# Working through a minibinder for a Rho-binding antiterminator

A glutamate projected from a helix in the middle of this site, with a strand rich in hydrophobic residues running alongside. The target was a Rho-binding antiterminator from Cytophagales, possibly a single domain of it, and the binder was a helical protein of 94 residues.

Target sequence: MSTDYTPIDCHFYDLLEAAATLRRRVDLQYFNDLRQLCLASGVIDTLLVRDKVEYMRLKSGEEIRLDHIIRLDDTPAPAYADFPDFSLGC

Starting binder: HLKARLRIYARLLQNNPSFRDFDAKLLLGYSEEELSDEDKEIKRIFEEIIDTIKEAIEEVEKNGNKELAERARKMLKRAGYSPYKLKRIIMYLQ

Computed backbone of the complex, before any changes:
Amino acid sequence: MSTDYTPIDCHFYDLLEAAATLRRRVDLQYFNDLRQLCLASGVIDTLLVRDKVEYMRLKSGEEIRLDHIIRLDDTPAPAYADFPDFSLGC
Amino acid sequence: HLKARLRIYARLLQNNPSFRDFDAKLLLGYSEEELSDEDKEIKRIFEEIIDTIKEAIEEVEKNGNKELAERARKMLKRAGYSPYKLKRIIMYLQ
């Protein structure tokens, strides 16, 4: 079981950042802390770093680790390029 | 001290939306004529933060950590006026 954070691909980070800067509404697929596949939609409130782990906070208040994001809109994160788009990924 | 100044800058970048708003204007292609006096002051503050980051990178290199310094330089080259990218570099240097 690893809790280590690995910085995401810099080009994928750029997409997240641009969406945050422009306050564009995004659709996200990600794994939560229980490794459950989740979907969320909203505007990114901010990107932040806490204890060397990077997070996205949505306007809803939800915080998502950047390295747990599978897809931003239609763009898969490179670390998950081979991940099938199923509701149960484990 | 550079580390203390950088921590102050990281909080400023995180908590003040003027920096994000400035970067958004640049992404949308605003001309110099469309930038307000406040925008110009924000730009000056960005330049001060960037200069401080450069000083911190040089200190890291002088202390023997050339790998960290080179990585931070690459990050800085891509940062532009992004408060998120600049904050990432500051946190990386801590």
């Amino acid at each position: 079981m690893s809790t280590d954070y690995t910085p995401i691909d810099c080009h994928f980070y750029d997409l997240l950042e641009a969406a945050a800067t422009l306050r564009r509404r995004v659709d996200l697929q990600y794994f939560n802390d229980l490794r459950q596949l989740c979907l969320a939609s909203g505007v990114i409130d901010t990107l932040l770093v806490r204890d060397k782990v990077e997070y996205m906070r949505l306007k809803s208040g939800e915080e998502i680790r950047l390295d747990h994001i599978i897809r931003l809109d239609d763009t898969p994160a490179p670390a998950y390029a081979d991940f099938p788009d199923f509701s149960l990924g484990c | 001290h550079l580390k203390a100044r950088l921590r102050i800058y990281a909080r400023l970048l995180q908590n003040n939306p003027s920096f994000r708003d400035f970067d958004a204007k640049l992404l949308l292609g605003y001309s110099e004529e469309e930038l307000s006096d406040e925008d110009k002051e924000i730009k000056r503050i960005f330049e001060e933060i960037i200069d401080t980051i450069k000083e911190a990178i040089e200190e890291v290199e002088k202390n023997g950590n050339k790998e960290l310094a080179e990585r931070a330089r690459k990050m800085l080259k891509r940062a532009g006026y992004s408060p998120y990218k600049l904050k990432r570099i500051i946190m990386y240097l801590q």

All structures here were predicted, and every verdict on binding came from scoring them, not from measurement. Each candidate was built on the current lead, initially the starting binder, and compared with it.

## 1. p.Arg78Lys and p.Lys85Ser

Binder Arg78 lay against target Cys10 and formed a salt bridge with Asp14, while binder Lys85 paired with both Asp14 and Glu17. Predicted affinity fell sharply with these swaps. The model could not place the binder reliably, perhaps because this acidic patch had lost part of its positive counterpart.

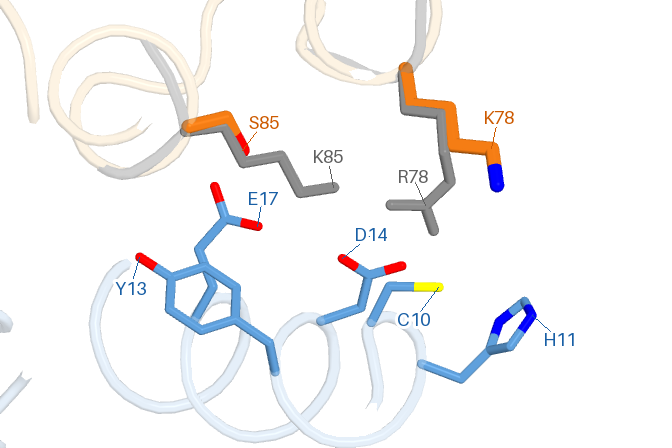
p.Arg78Lys and p.Lys85Ser overlaid on the earlier pose near target Cys10, Asp14 and Glu17, with old side chains gray, new ones orange and target residues blue. Only one of the repeated predictions is pictured each time, with dashes for its possible hydrogen bonds; the text counts only contacts that most of the models share.

## 2. p.Tyr84Phe

The ring of binder Tyr84 sat between helix and strand, against target Glu17, Ala20, Thr46 and Leu47. Predicted binding improved, making this the current lead. Phe84 kept those neighbors, and binder Arg20 gained a hydrogen bond to the backbone of target Asp45. The hydroxyl may have been costly to bury there.

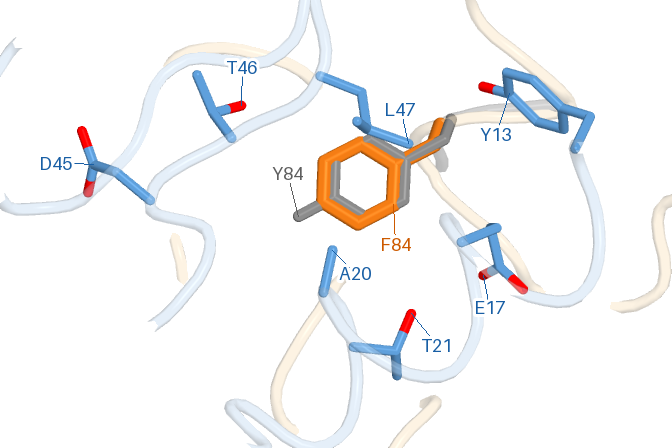
p.Tyr84Phe among target Glu17, Ala20, Thr46 and Leu47.

## 3. p.Phe84Ile and p.Arg88Ile

Binder Phe84 occupied that same niche, and binder Arg88 rested on target Tyr13 while pairing with Glu54. By the model, this candidate was far less likely to bind. No dependable complex emerged. Losing the ring, the charge or both could have been responsible.

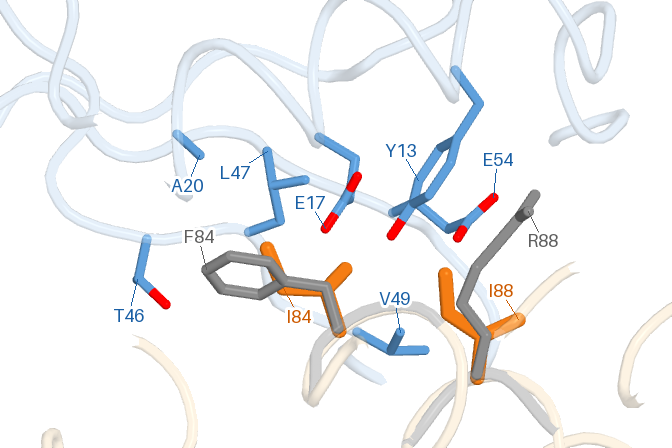
p.Phe84Ile and p.Arg88Ile overlaid on the earlier pose near target Tyr13, Leu47 and Glu54.

## 4. p.Asp21Trp

Binder Asp21, in the second helix, made a salt bridge with Arg23 on a target loop. The swap was greatly inferior by the score and left the binder's position uncertain. Tryptophan removed a complementary charge and added bulk, either of which might have hurt.

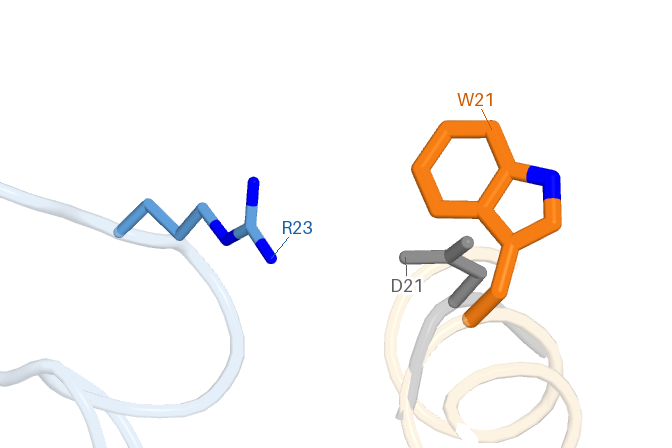
p.Asp21Trp beside target Arg23.

## 5. p.Arg20Tyr and p.Arg88Ile

Binder Arg20 touched target Thr21 and Arg23 and hydrogen-bonded to the Asp45 backbone; binder Arg88 met Tyr13 and Glu54. Predicted binding was heavily reduced, with no trustworthy arrangement of the chains. Polar anchors had probably been lost on both sides of the site, though their effects could not be separated.

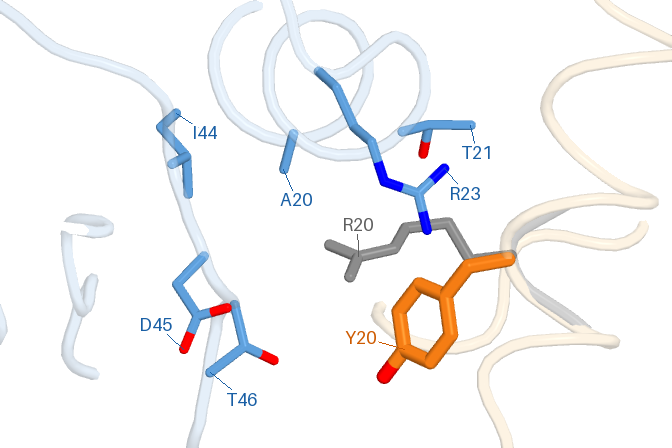
p.Arg20Tyr overlaid on the earlier pose near target Thr21, Arg23 and Asp45.

## 6. p.Arg20Glu

Besides bonding to the target backbone, binder Arg20 sat close to the like charge of target Arg23. Reversing its charge caused a steep fall in predicted affinity, and the model found no convincing fit. A glutamate side chain cannot donate a hydrogen bond to a backbone carbonyl, which may have mattered more than relieving repulsion.

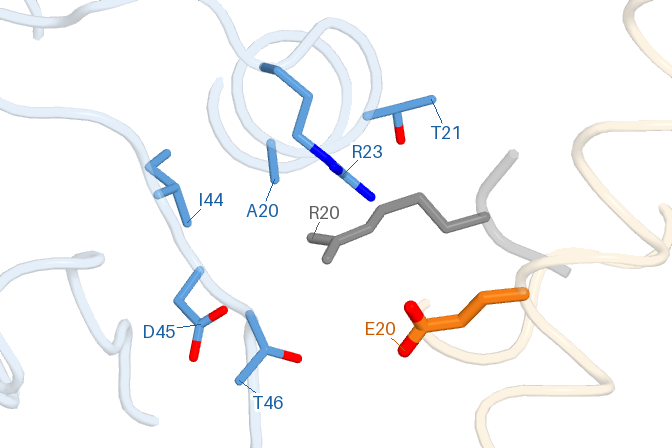
p.Arg20Glu near target Thr21, Arg23 and Asp45.

## 7. p.Arg78Lys

In the current lead, binder Arg78 reached from the fourth helix to pair with target Asp14. Lysine was inferior by the score. It held no consistent target contact, suggesting that arginine's reach and broad charged tip mattered. The loss was milder than in candidate 1, hinting that p.Lys85Ser had contributed there, although the backgrounds differed.

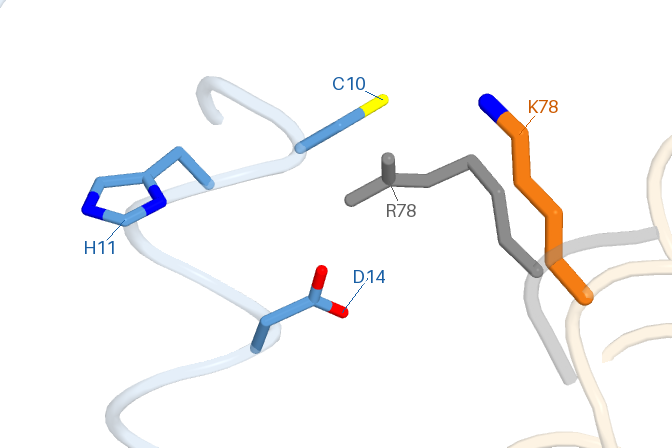
p.Arg78Lys near target Cys10 and Asp14.

## 8. p.Ser82His and p.Phe84Val

Ser82, in a binder loop, hydrogen-bonded to target Glu17, which binder Phe84 also touched along with Ala20, Thr46 and Leu47. The model rated this pair much less likely to bind and could not settle on a complex. Histidine may have crowded Glu17, or valine may have left the niche underfilled.

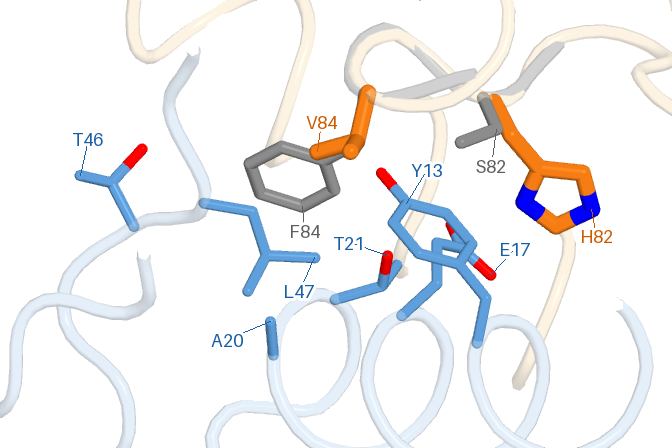
p.Ser82His and p.Phe84Val overlaid on the earlier pose near target Glu17, Ala20 and Leu47.

## 9. p.Pro17Tyr

Binder Pro17, in the second helix, only grazed target Arg23. Predicted affinity fell. The tyrosine merely brushed Arg23 and Asp45, while binder Arg20 stopped resting against Arg23. The larger residue may have disturbed its neighbor without adding useful contact.

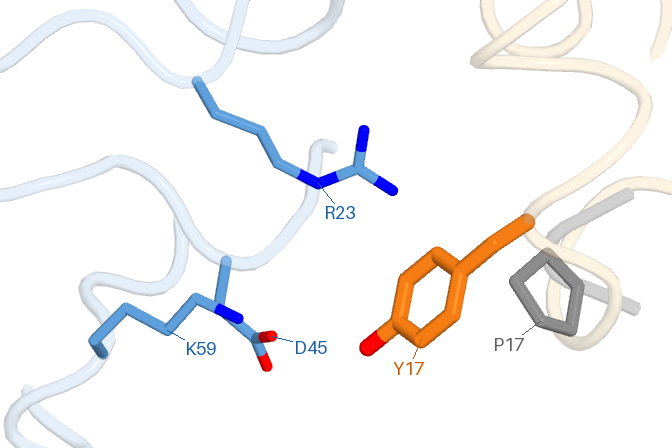
p.Pro17Tyr near target Arg23, Asp45 and Lys59.

## 10. p.Gln14Leu and p.Lys87Gln

Both binder residues hydrogen-bonded to the target strand, Gln14 to Thr46 and Lys87 to the backbone of Leu47. Together the swaps were superior by the score, and both were carried forward. Leu14 settled against target Leu48, Gln87 lightly skimmed Leu47 through Val49, and binder Arg20 now lay near target Lys59, another positive charge. The new hydrophobic contact was a plausible benefit, but neither swap was tested alone.

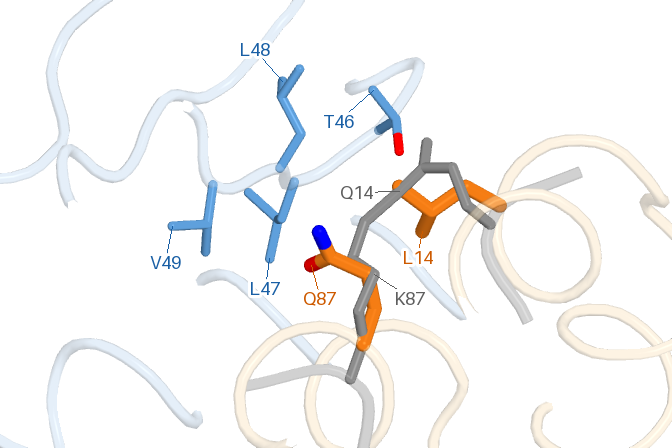
p.Gln14Leu and p.Lys87Gln along target Thr46, Leu47, Leu48 and Val49.

## 11. p.Arg88Met

Binder Arg88 now lay across target Tyr13, Val49 and Glu54, forming a salt bridge with the last. With methionine, predicted binding was drastically reduced. Met88 touched the same residues but lacked the bridge. Elsewhere, binder Leu14 left target Leu48, and binder Arg78 regained Cys10. Packing alone apparently could not replace the charge, consistent with both candidates containing p.Arg88Ile.

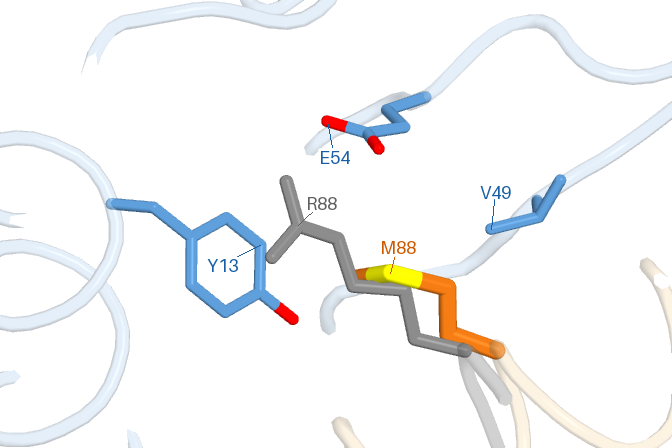
p.Arg88Met against target Tyr13, Val49 and Glu54.

## 12. p.Lys85Asp

Binder Lys85 ran past target Tyr13 and Glu17 and paired with Asp14. Aspartate made binding far less likely, by the model, and no reliable placement was found. A negative charge facing Asp14 and Glu17 probably turned attraction into repulsion.

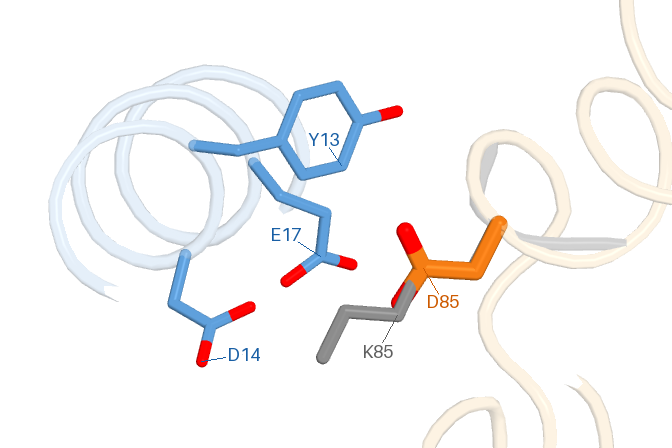
p.Lys85Asp overlaid on the earlier pose near target Tyr13, Asp14 and Glu17.

## 13. p.Gln87Met and p.Arg88Tyr

Binder Gln87 had only faint contact with the target strand, whereas binder Arg88 met Tyr13, Val49 and Glu54. Predicted affinity dropped a long way, and the complex became uncertain. Given candidate 11, losing the Glu54 bridge was the likelier cause, leaving the effect of Met87 unknown.

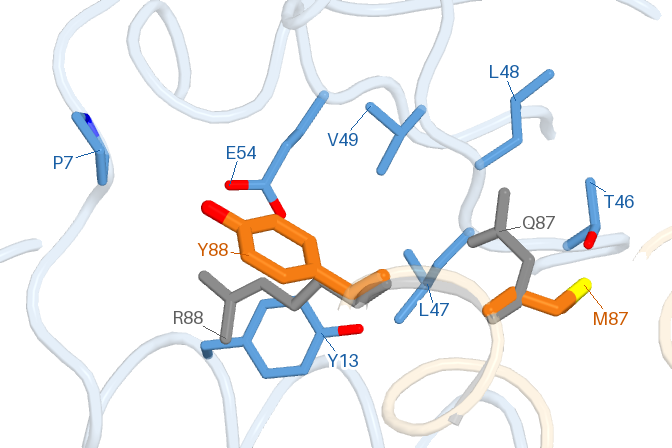
p.Gln87Met and p.Arg88Tyr overlaid on the earlier pose near target Tyr13, Val49 and Glu54.

## 14. p.Arg20Leu and p.Ala24Leu

Binder Arg20 hydrogen-bonded to the target backbone at Ala20, Ile44 and Asp45, and both it and binder Ala24 touched Thr21. The double swap was inferior by the score. Leu20 retained contact with target Thr21 and Arg23 but lost the hydrogen bonds. Leu24 met target Leu22, which binder Leu28 no longer reached. The added bulk seemed only to trade one contact for another while a polar anchor disappeared.

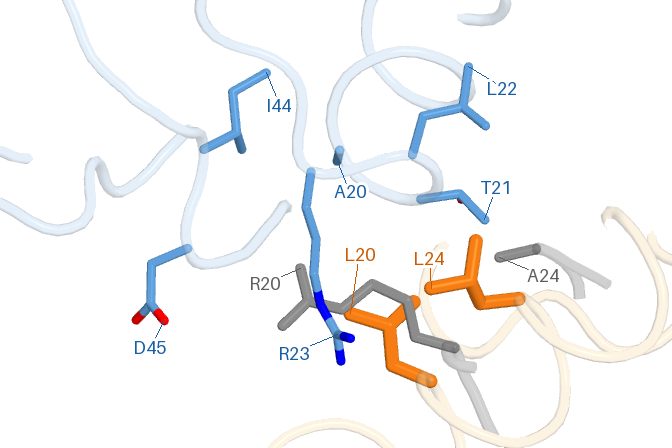
p.Arg20Leu and p.Ala24Leu near target Thr21, Leu22, Arg23 and Asp45.

## 15. p.Phe84Tyr

Binder Phe84 still nestled against target Glu17, Ala20, Thr46 and Leu47. Restoring the hydroxyl reduced predicted binding. The ring's partners were unchanged, but binder Arg20 lost its bond to the Asp45 backbone. This mirrored candidate 2 and suggested that the hydroxyl interfered with that neighboring interaction.

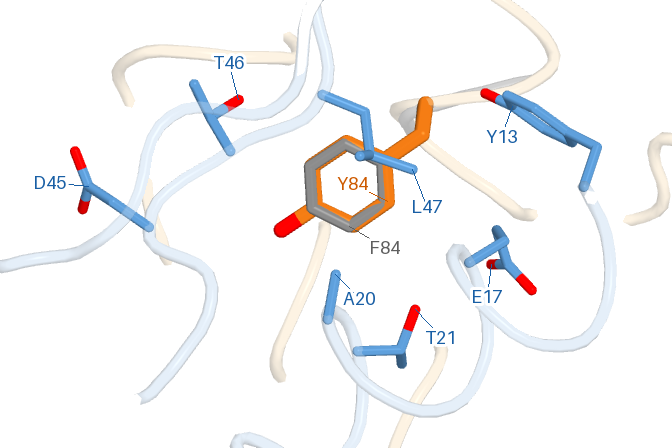
p.Phe84Tyr among target Glu17, Ala20, Asp45, Thr46 and Leu47.

## 16. p.Leu27Lys

Binder Leu27, in the second helix, leaned on target Thr21 and Leu22. Predicted affinity rose, and the swap was kept. Lys27 preserved that packing, added Ala18 and formed a salt bridge with Glu17, while binder Gln87 gained a hydrogen bond to the Val49 backbone. Lysine's hydrocarbon stem probably stood in for leucine as its charged tip reached the acid.

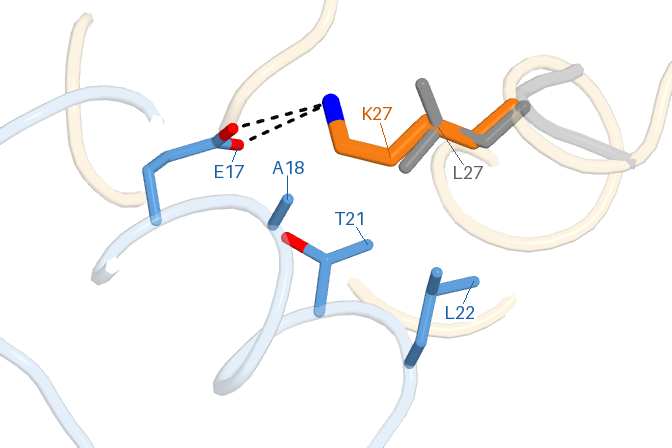
p.Leu27Lys beside target Glu17, Ala18, Thr21 and Leu22.

## The best design and what the target wanted

Candidate 16 was best overall, carrying p.Gln14Leu, p.Leu27Lys, p.Tyr84Phe and p.Lys87Gln. It was far superior to the start by the score, and its interface was predicted with confidence.

Final binder: HLKARLRIYARLLLNNPSFRDFDAKLKLGYSEEELSDEDKEIKRIFEEIIDTIKEAIEEVEKNGNKELAERARKMLKRAGYSPFKLQRIIMYLQ

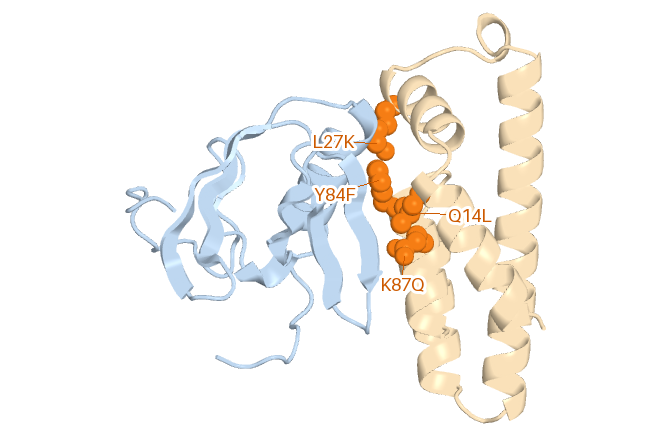
The whole final complex, with the target pale blue, the binder pale orange and side chains differing from the start as orange spheres.

The predictions favored long, positive binder side chains opposite the target's acids: Arg78 and Lys85 at Asp14, Lys27 at Glu17, and Arg88 at Glu54. At the other end of the site, they favored binder Asp21 opposite target Arg23, and binder Arg20 bonding to the backbone around Asp45 despite nearby positive charges.

Between the target's helix and strand, phenylalanine was preferred at binder position 84. Leu14 and Gln87 suited the strand, though they were only assessed as a pair. Binder Ala24, Leu28 and Met91 supplied further packing, and Ser82 a hydrogen bond to Glu17, but none was probed alone.

The predictions argued against removing the charge at binder position 88, reversing it at 20 or 85, substituting lysine at 78, restoring the hydroxyl at 84, and placing bulky aromatics at 17 or 21. Branched aliphatic residues at 84 also fared badly, though only alongside other swaps.